A tryptophan on a helix of the target protein E_1r26, next to a glutamate and a tyrosine, marked the site where a nanobody was modelled to bind. Every structure and outcome here was computed, and none was measured.

Target sequence: MARPSNVKPSPHVIKSLEELREATASNRISVIVFTHPDSKRSKEIKEKLKKLAEEFPDVDIYLVDTSTNPEAREWYNITSVPTFVIEKGGEPLGEVKGPDIDKLRETLDELLARLEHHHHHH

Starting nanobody: QVQLQESGGGLVQAGGSLRLSCAASGSISSIRIMGWYRQAPGKQRELVAAIISSGITAYANSVKGRFTISRDNAANTVYLQMNSLKPEDTAVYYCNVRLKGEGYLAPPYWGQGTQVTVSS

This is the structural model for those sequences.
């Protein structure tokens, strides 16, 4: 049965490095989106991320504003925005630099297919 | 290439203190992050504390208020002051480093580990 109260707003806005590390330690795939909210490219990406979240209900999407989260920017070695980092259980799985949502989708499709293949063989 | 040498582990009674050290040497351009991880038998390796070059720190919830990480950037050395030790802190403690010139997906450099054993 669907859980309406269990549907989290996605993307979720992250306010600190500690919050980010706790969120991405889960056993789900996390997409961490490093943005600057005043950037036109970052605003366009935000709208597309809402659609992406609907396409991938098994993926959590987090937004990190690099201007207010310098610790997270340094921790993840972010040198440009937007940048997408993909993790599972706190482990790195992928990185996409630039506003290329199609590349992000392709990367997620590949990662999910690889995890399904591994799961079915075990 | 980067070499890491941990020291300062050992046996200590509950409530006691230890200070771990880890010195990085070799062909080091610039260290972005230095960290301490631990692995108890049968458990996954977990972050204990990490510190970036600007001095910003992150701690596991289980050690906040008891452990303090610090670094000496000139000596490329990271320290972990462990106070109020508990038996559940028993583990092999590893240091690691990440360099500024490497991307996020590059694996960190790991030390060999030092045993910390806390007796009740």
């Amino acid at each position: 049965m669907a859980r309406p109260s269990n549907v989290k707003p996605s993307p979720h806005v992250i306010k600190s490095l500690e919050e980010l590390r706790e969120a991405t330690a889960s056993n789900r795939i996390s997409v961490i989106v490093f943005t600057h909210p005043d950037s036109k490219r970052s605003k366009e990406i935000k709208e597309k991320l809402k659609k992406l979240a609907e396409e991938f209900p098994d993926v959590d999407i987090y937004l990190v504003d690099t201007s207010t989260n310098p610790e997270a920017r340094e921790w993840y070695n972010i040198t440009s925005v937007p940048t997408f980092v993909i993790e599972k259980g706190g482990e790195p799985l992928g990185e996409v630099k630039g506003p290329d949502i199609d590349k992000l989708r392709e990367t997620l499709d590949e990662l999910l297919a690889r995890l399904e293949h591994h799961h079915h063989h075990h | 290439q980067v070499q890491l040498q941990e020291s300062g582990g050992g046996l200590v009674q509950a409530g006691g203190s230890l200070r771990l050290s880890c010195a990085a040497s070799g062909s080091i351009s610039s260290i972005r992050i230095m960290g301490w991880y631990r692995q108890a038998p049968g458990k996954q390796r977990e972050l204990v504390a990490a510190i970036i070059s600007s001095g910003i720190t992150a701690y596991a919830n289980s050690v906040k208020g008891r452990f303090t990480i610090s670094r000496d950037n000139a000596a490329n050395t990271v320290y972990l002051q462990m106070n109020s030790l508990k038996p559940e802190d028993t583990a092999v403690y590893y240091c690691n480093v990440r360099l500024k010139g490497e991307g996020y997906l590059a694996p960190p450099y790991w030390g060999q580990g030092t045993q910390v054993t806390v007796s009740s």

Numbering runs sequentially along each chain and follows no antibody scheme. At the start, binder I33, A50 and A58 surrounded that tryptophan, W75, while binder S53 and S54 hydrogen-bonded to target E74. In CDR3, Y104 and L105 lay against the target's strands around P92.

In trial 1, swapping in R32K/I52P left a weaker predicted binder. R32 in CDR1 had hydrogen-bonded to the backbone of target E74 and W75, and I52 in CDR2 had rested against E74. The variant could not be placed reliably. Lysine has fewer hydrogen-bond donors and proline constrains a loop, but neither edit could be blamed separately.

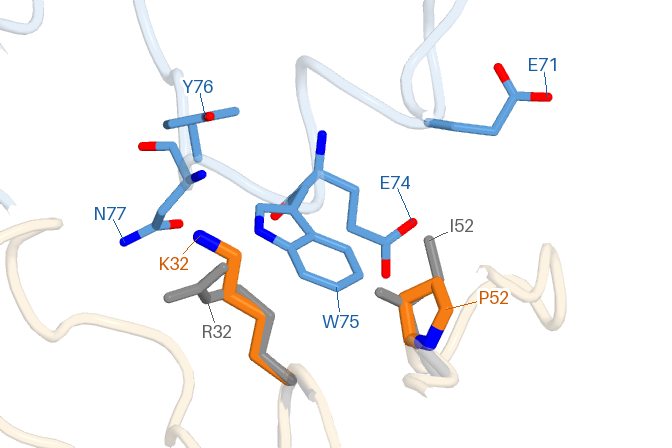
R32K/I52P laid onto the earlier pose, with old side chains gray, new ones orange, and target E71, E74, W75, Y76 and N77 blue. Throughout, dashed lines are the polar contacts of just the one model drawn; the text counts only contacts that most of the models share.

With I33E/P108S, trial 2 gave a stronger predicted binder than the running best. In CDR1, E33 kept isoleucine's contact with target W75 and added a hydrogen bond to it and a salt bridge to target R21. In CDR3, S108 hydrogen-bonded to target E91, where proline had made no lasting contact. The pose shifted, bringing framework Y37 to target R21 and Q44 to target N27. A carboxylate plausibly suited a spot between an arginine and an indole NH, although the credit belonged to the pair. Both edits were carried forward.

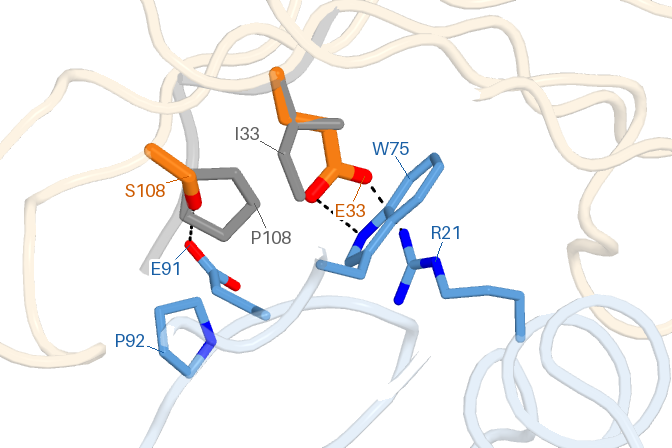
I33E/P108S with target R21, W75, E91 and P92, the old binder laid onto the new pose.

Trial 3 tested I56F, which was predicted to come out far behind the running best. I56 in CDR2 had fitted against target E71, E74 and W75, and with phenylalanine no dependable pose emerged. The ring was probably too bulky for this spot on the helix.

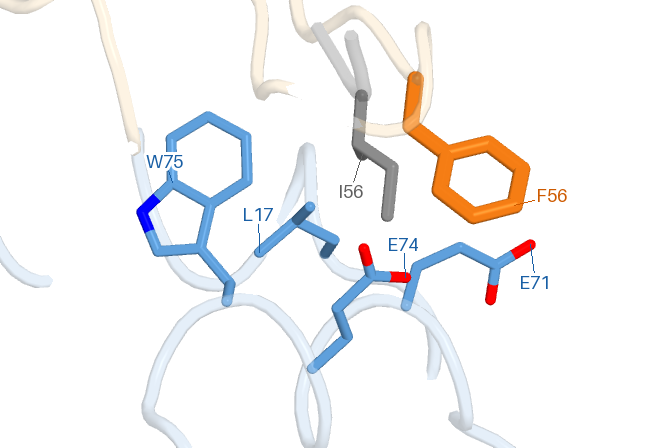
I56F beside target L17, E71, E74 and W75.

For A58F/R98K in trial 4, the predicted change in binding was a large decrease. A58 in CDR2 had nestled among target L17, E18, R21 and W75, while R98 in CDR3 had formed a salt bridge to target E87 and a hydrogen bond to the G90 backbone. The variant's placement was uncertain. Crowding at position 58 was a reasonable suspect, but the edits were not separated.

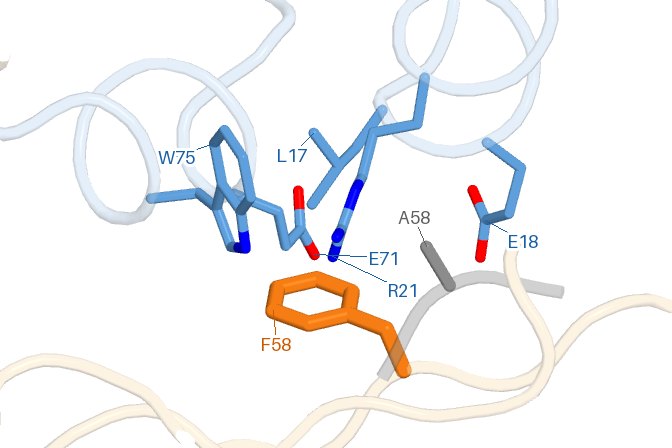
A58F among target L17, E18, R21, E71 and W75.

Introducing I52F in trial 5 weakened predicted binding. Isoleucine had touched target E74 and W75, whereas phenylalanine reached L17, R21 and W75. Binder S54 lost its hydrogen bond to E74, and binder I56 lost its hold on E74 and W75. The larger ring seemed to gain its contacts at the expense of its CDR2 neighbours.

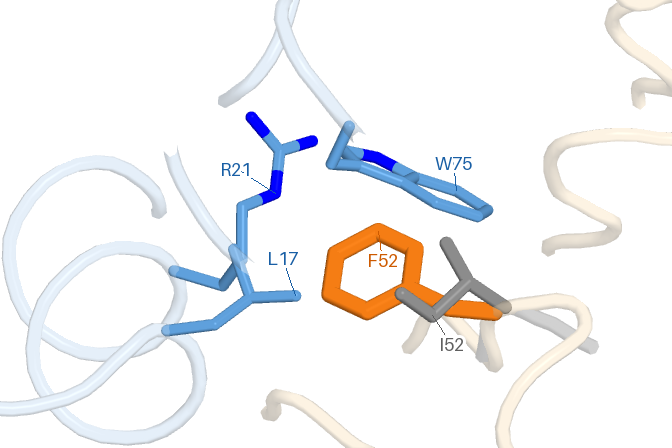
I52F with target L17, R21 and W75, the old binder laid onto the new pose.

The binder with R98E, in trial 6, was computed to be stronger than the running best. Arginine had bonded to target E87 and G90, but it had also sat close to the positive charge of target R21. Glutamate kept only the contact with target P92, and binder Y104 gained one with target E95. Relief of repulsion may have outweighed the lost bonds in this setting. The edit was kept.

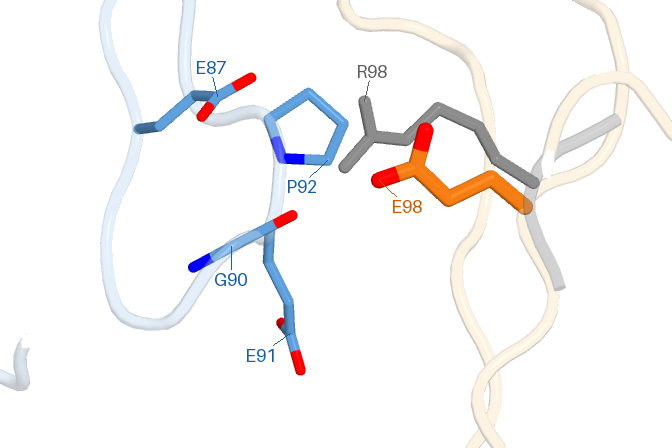
R98E near target E87, G90, E91 and P92.

In trial 7, I52K/Y104I fell far behind the running best in predicted binding. Binder I52 had leaned on target W75, and Y104 had covered target V85, P92 and E95. No convincing complex was found. Either a charge beside the tryptophan or the loss of a broad ring over the strands could have been responsible.

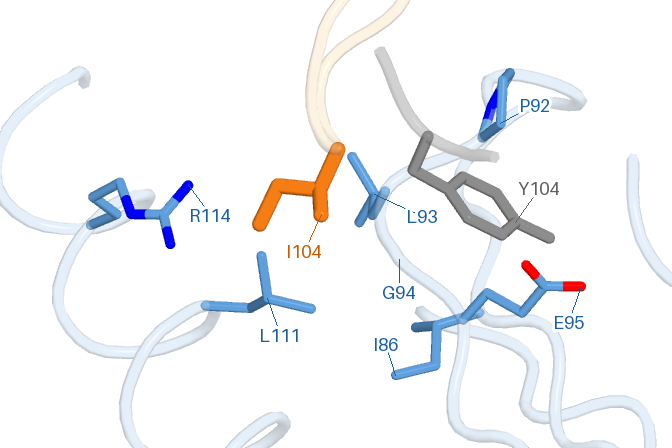
Y104I with target I86, P92, L93, G94 and E95.

The computed effect of E33F in trial 8 was a decrease in binding. Phenylalanine still touched target W75 but could form neither the hydrogen bond to it nor the salt bridge to target R21. The pose shifted, and framework Y37 and L47 also lost R21, despite some new contacts around target E74 and N77. This single edit suggested that position 33 needed polar bonding as well as packing.

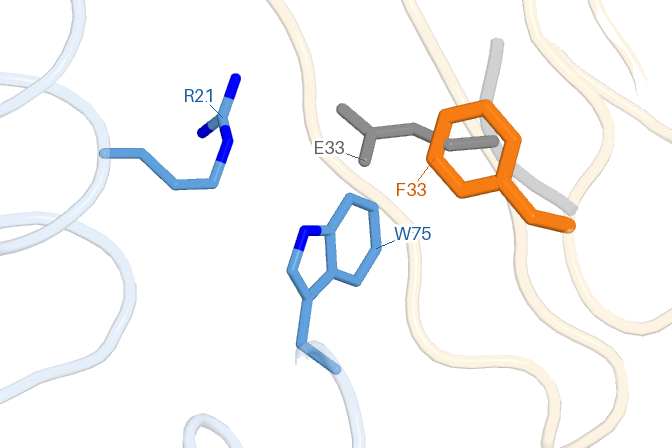
E33F beside target R21 and W75.

Swapping in R32L in trial 9 left a much weaker predicted binder. Arginine had donated a hydrogen bond to the backbone of target W75, and the leucine variant had no reliable pose. A hydrophobic side chain may have been unsuitable at this edge of the interface, though the contacts did not establish the cause.

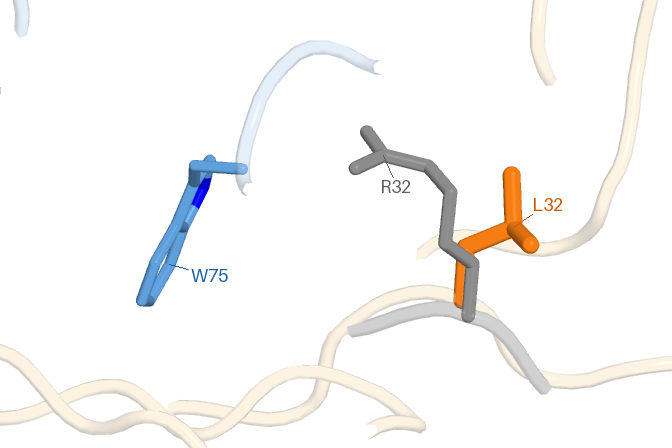
R32L laid onto the earlier pose, with target W75.

With I52Y/Y104Q, trial 10 gave a far weaker modelled binder than the running best. The contacts at stake were again those of binder I52 with target W75 and binder Y104 with the strands, and the variant could not be positioned with confidence. Extra bulk in CDR2 and lost aromatic surface in CDR3 were both plausible causes.

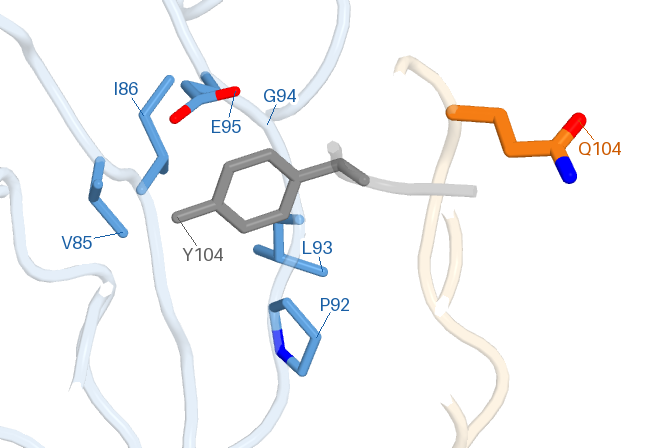
Y104Q laid onto the earlier pose, with target V85, I86 and P92 through E95.

Trial 11 tested R32E/E98R, which was predicted to come out far ahead of the running best. E32 gave up arginine's hydrogen bond to target W75 and made no persistent contact, while the restored R98, like the glutamate before it, only touched target P92. Elsewhere, the binder's E102 backbone bonded to target N77, Y104 bonded to target R21, and L105 met P92. Binder Y37 lost its bond to R21, and Y104 left target E95.

Contacts at the edited positions did not explain the gain. However, this design differed from that of trial 2 only by R32E, which pointed to an indirect benefit of E32, perhaps through the seating of CDR3. Both edits were carried forward.

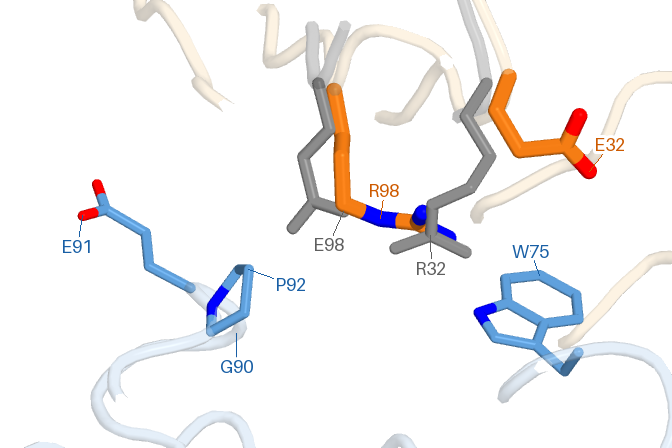
R32E/E98R with target W75, G90, E91 and P92.

For E33Y/S108D in trial 12, the predicted change in binding was a steep decrease. Binder E33 had linked target R21 and W75, whereas S108 by now only grazed target E91. No trustworthy pose remained. Tyrosine removed the charge needed for the salt bridge and aspartate put one acid near another, so either might have contributed.

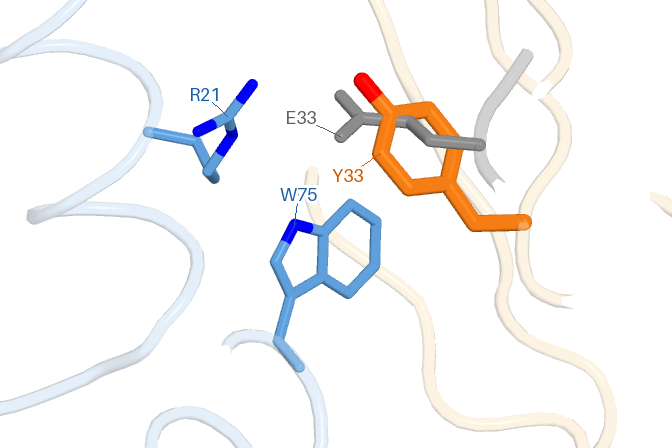
E33Y beside target R21 and W75.

Introducing I52R in trial 13 greatly weakened predicted binding. Arginine preserved isoleucine's contact with target W75 and even added a hydrogen bond to its backbone. Yet binder E33 lost its hydrogen bond to W75, S54 lost its bond to target E74, and I56 parted from target E71. One new bond apparently could not repay the disturbance caused by the long, charged side chain.

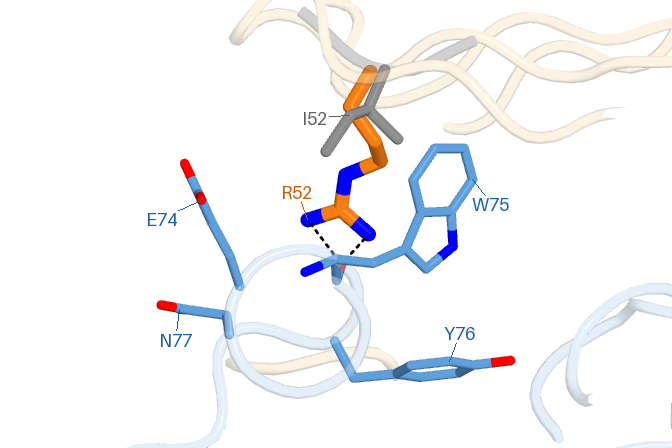
I52R near target E74, W75, Y76 and N77.

The binder with E32Q/L105T, in trial 14, was computed to be weaker than the running best. Q32 merely brushed target E74 and W75, where glutamate had held no contact. Binder L105 had spanned target P92, L93 and G94, but threonine reached only G94. The bond from binder E102 to target N77 also vanished, although Y37 regained target R21. Reduced coverage of the strand and the lost charge at position 32 were both possible causes.

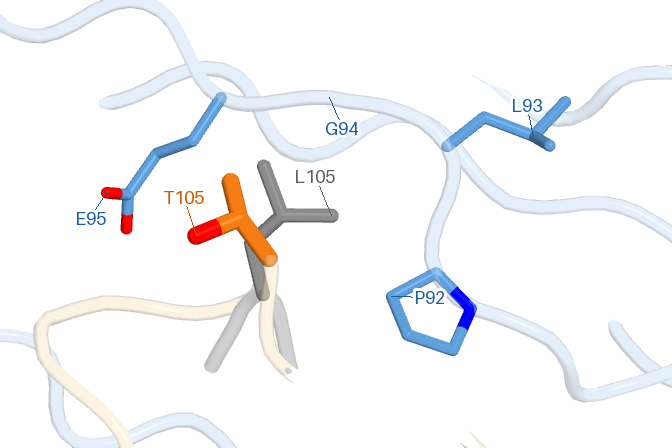
L105T along target P92, L93, G94 and E95.

In trial 15, A50Y came out far behind the running best in predicted binding. The small CDR2 alanine had sat against target W75, whereas tyrosine hydrogen-bonded to target R21 and touched A25. The pose shifted, and framework R45 gained a salt bridge to target E91, but binder E33 lost its bond to W75, Q44 left target N27, and L47 left R21. There was probably no room for the ring in the earlier arrangement.

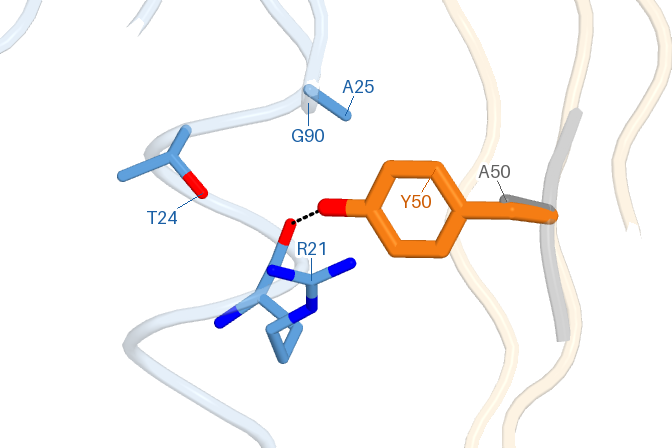
A50Y with target R21, T24, A25 and G90, the old binder laid onto the new pose.

The best design overall was that of trial 11, which carried R32E/I33E/P108S relative to the start. Its interface was modelled with confidence, and its predicted binding was far better than the starting nanobody's.

Final sequence: QVQLQESGGGLVQAGGSLRLSCAASGSISSIEEMGWYRQAPGKQRELVAAIISSGITAYANSVKGRFTISRDNAANTVYLQMNSLKPEDTAVYYCNVRLKGEGYLAPSYWGQGTQVTVSS

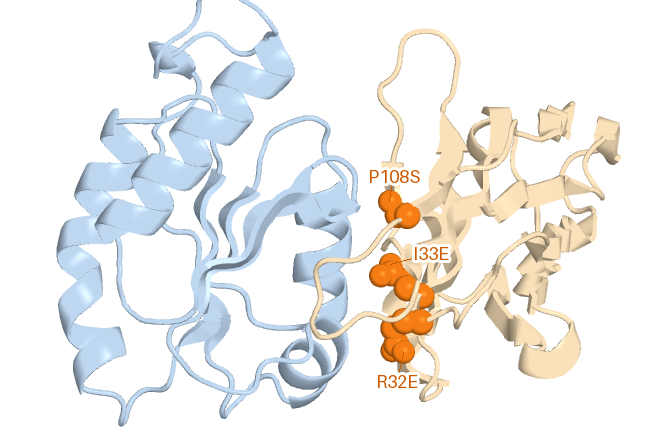
The final complex, with the target pale blue, the binder pale orange, and the side chains changed by R32E/I33E/P108S as orange spheres.

The predictions favored a binder that enclosed target W75 with compact nonpolar side chains, alanine at positions 50 and 58 and isoleucine at 52 and 56, while glutamate at 33 tied W75 to target R21. On the target's strands they favored an aromatic Y104 and a hydrophobic L105, although that evidence came only from paired edits, as did the evidence for S108. Glutamate was preferred at binder position 32 despite making no stable contact. The changes to avoid were aromatic rings at 33, 50, 52, 56 and probably 58, a positive charge at 52, and leucine at 32. Around W75, a larger side chain's new contacts did not make up for those it cost its neighbours.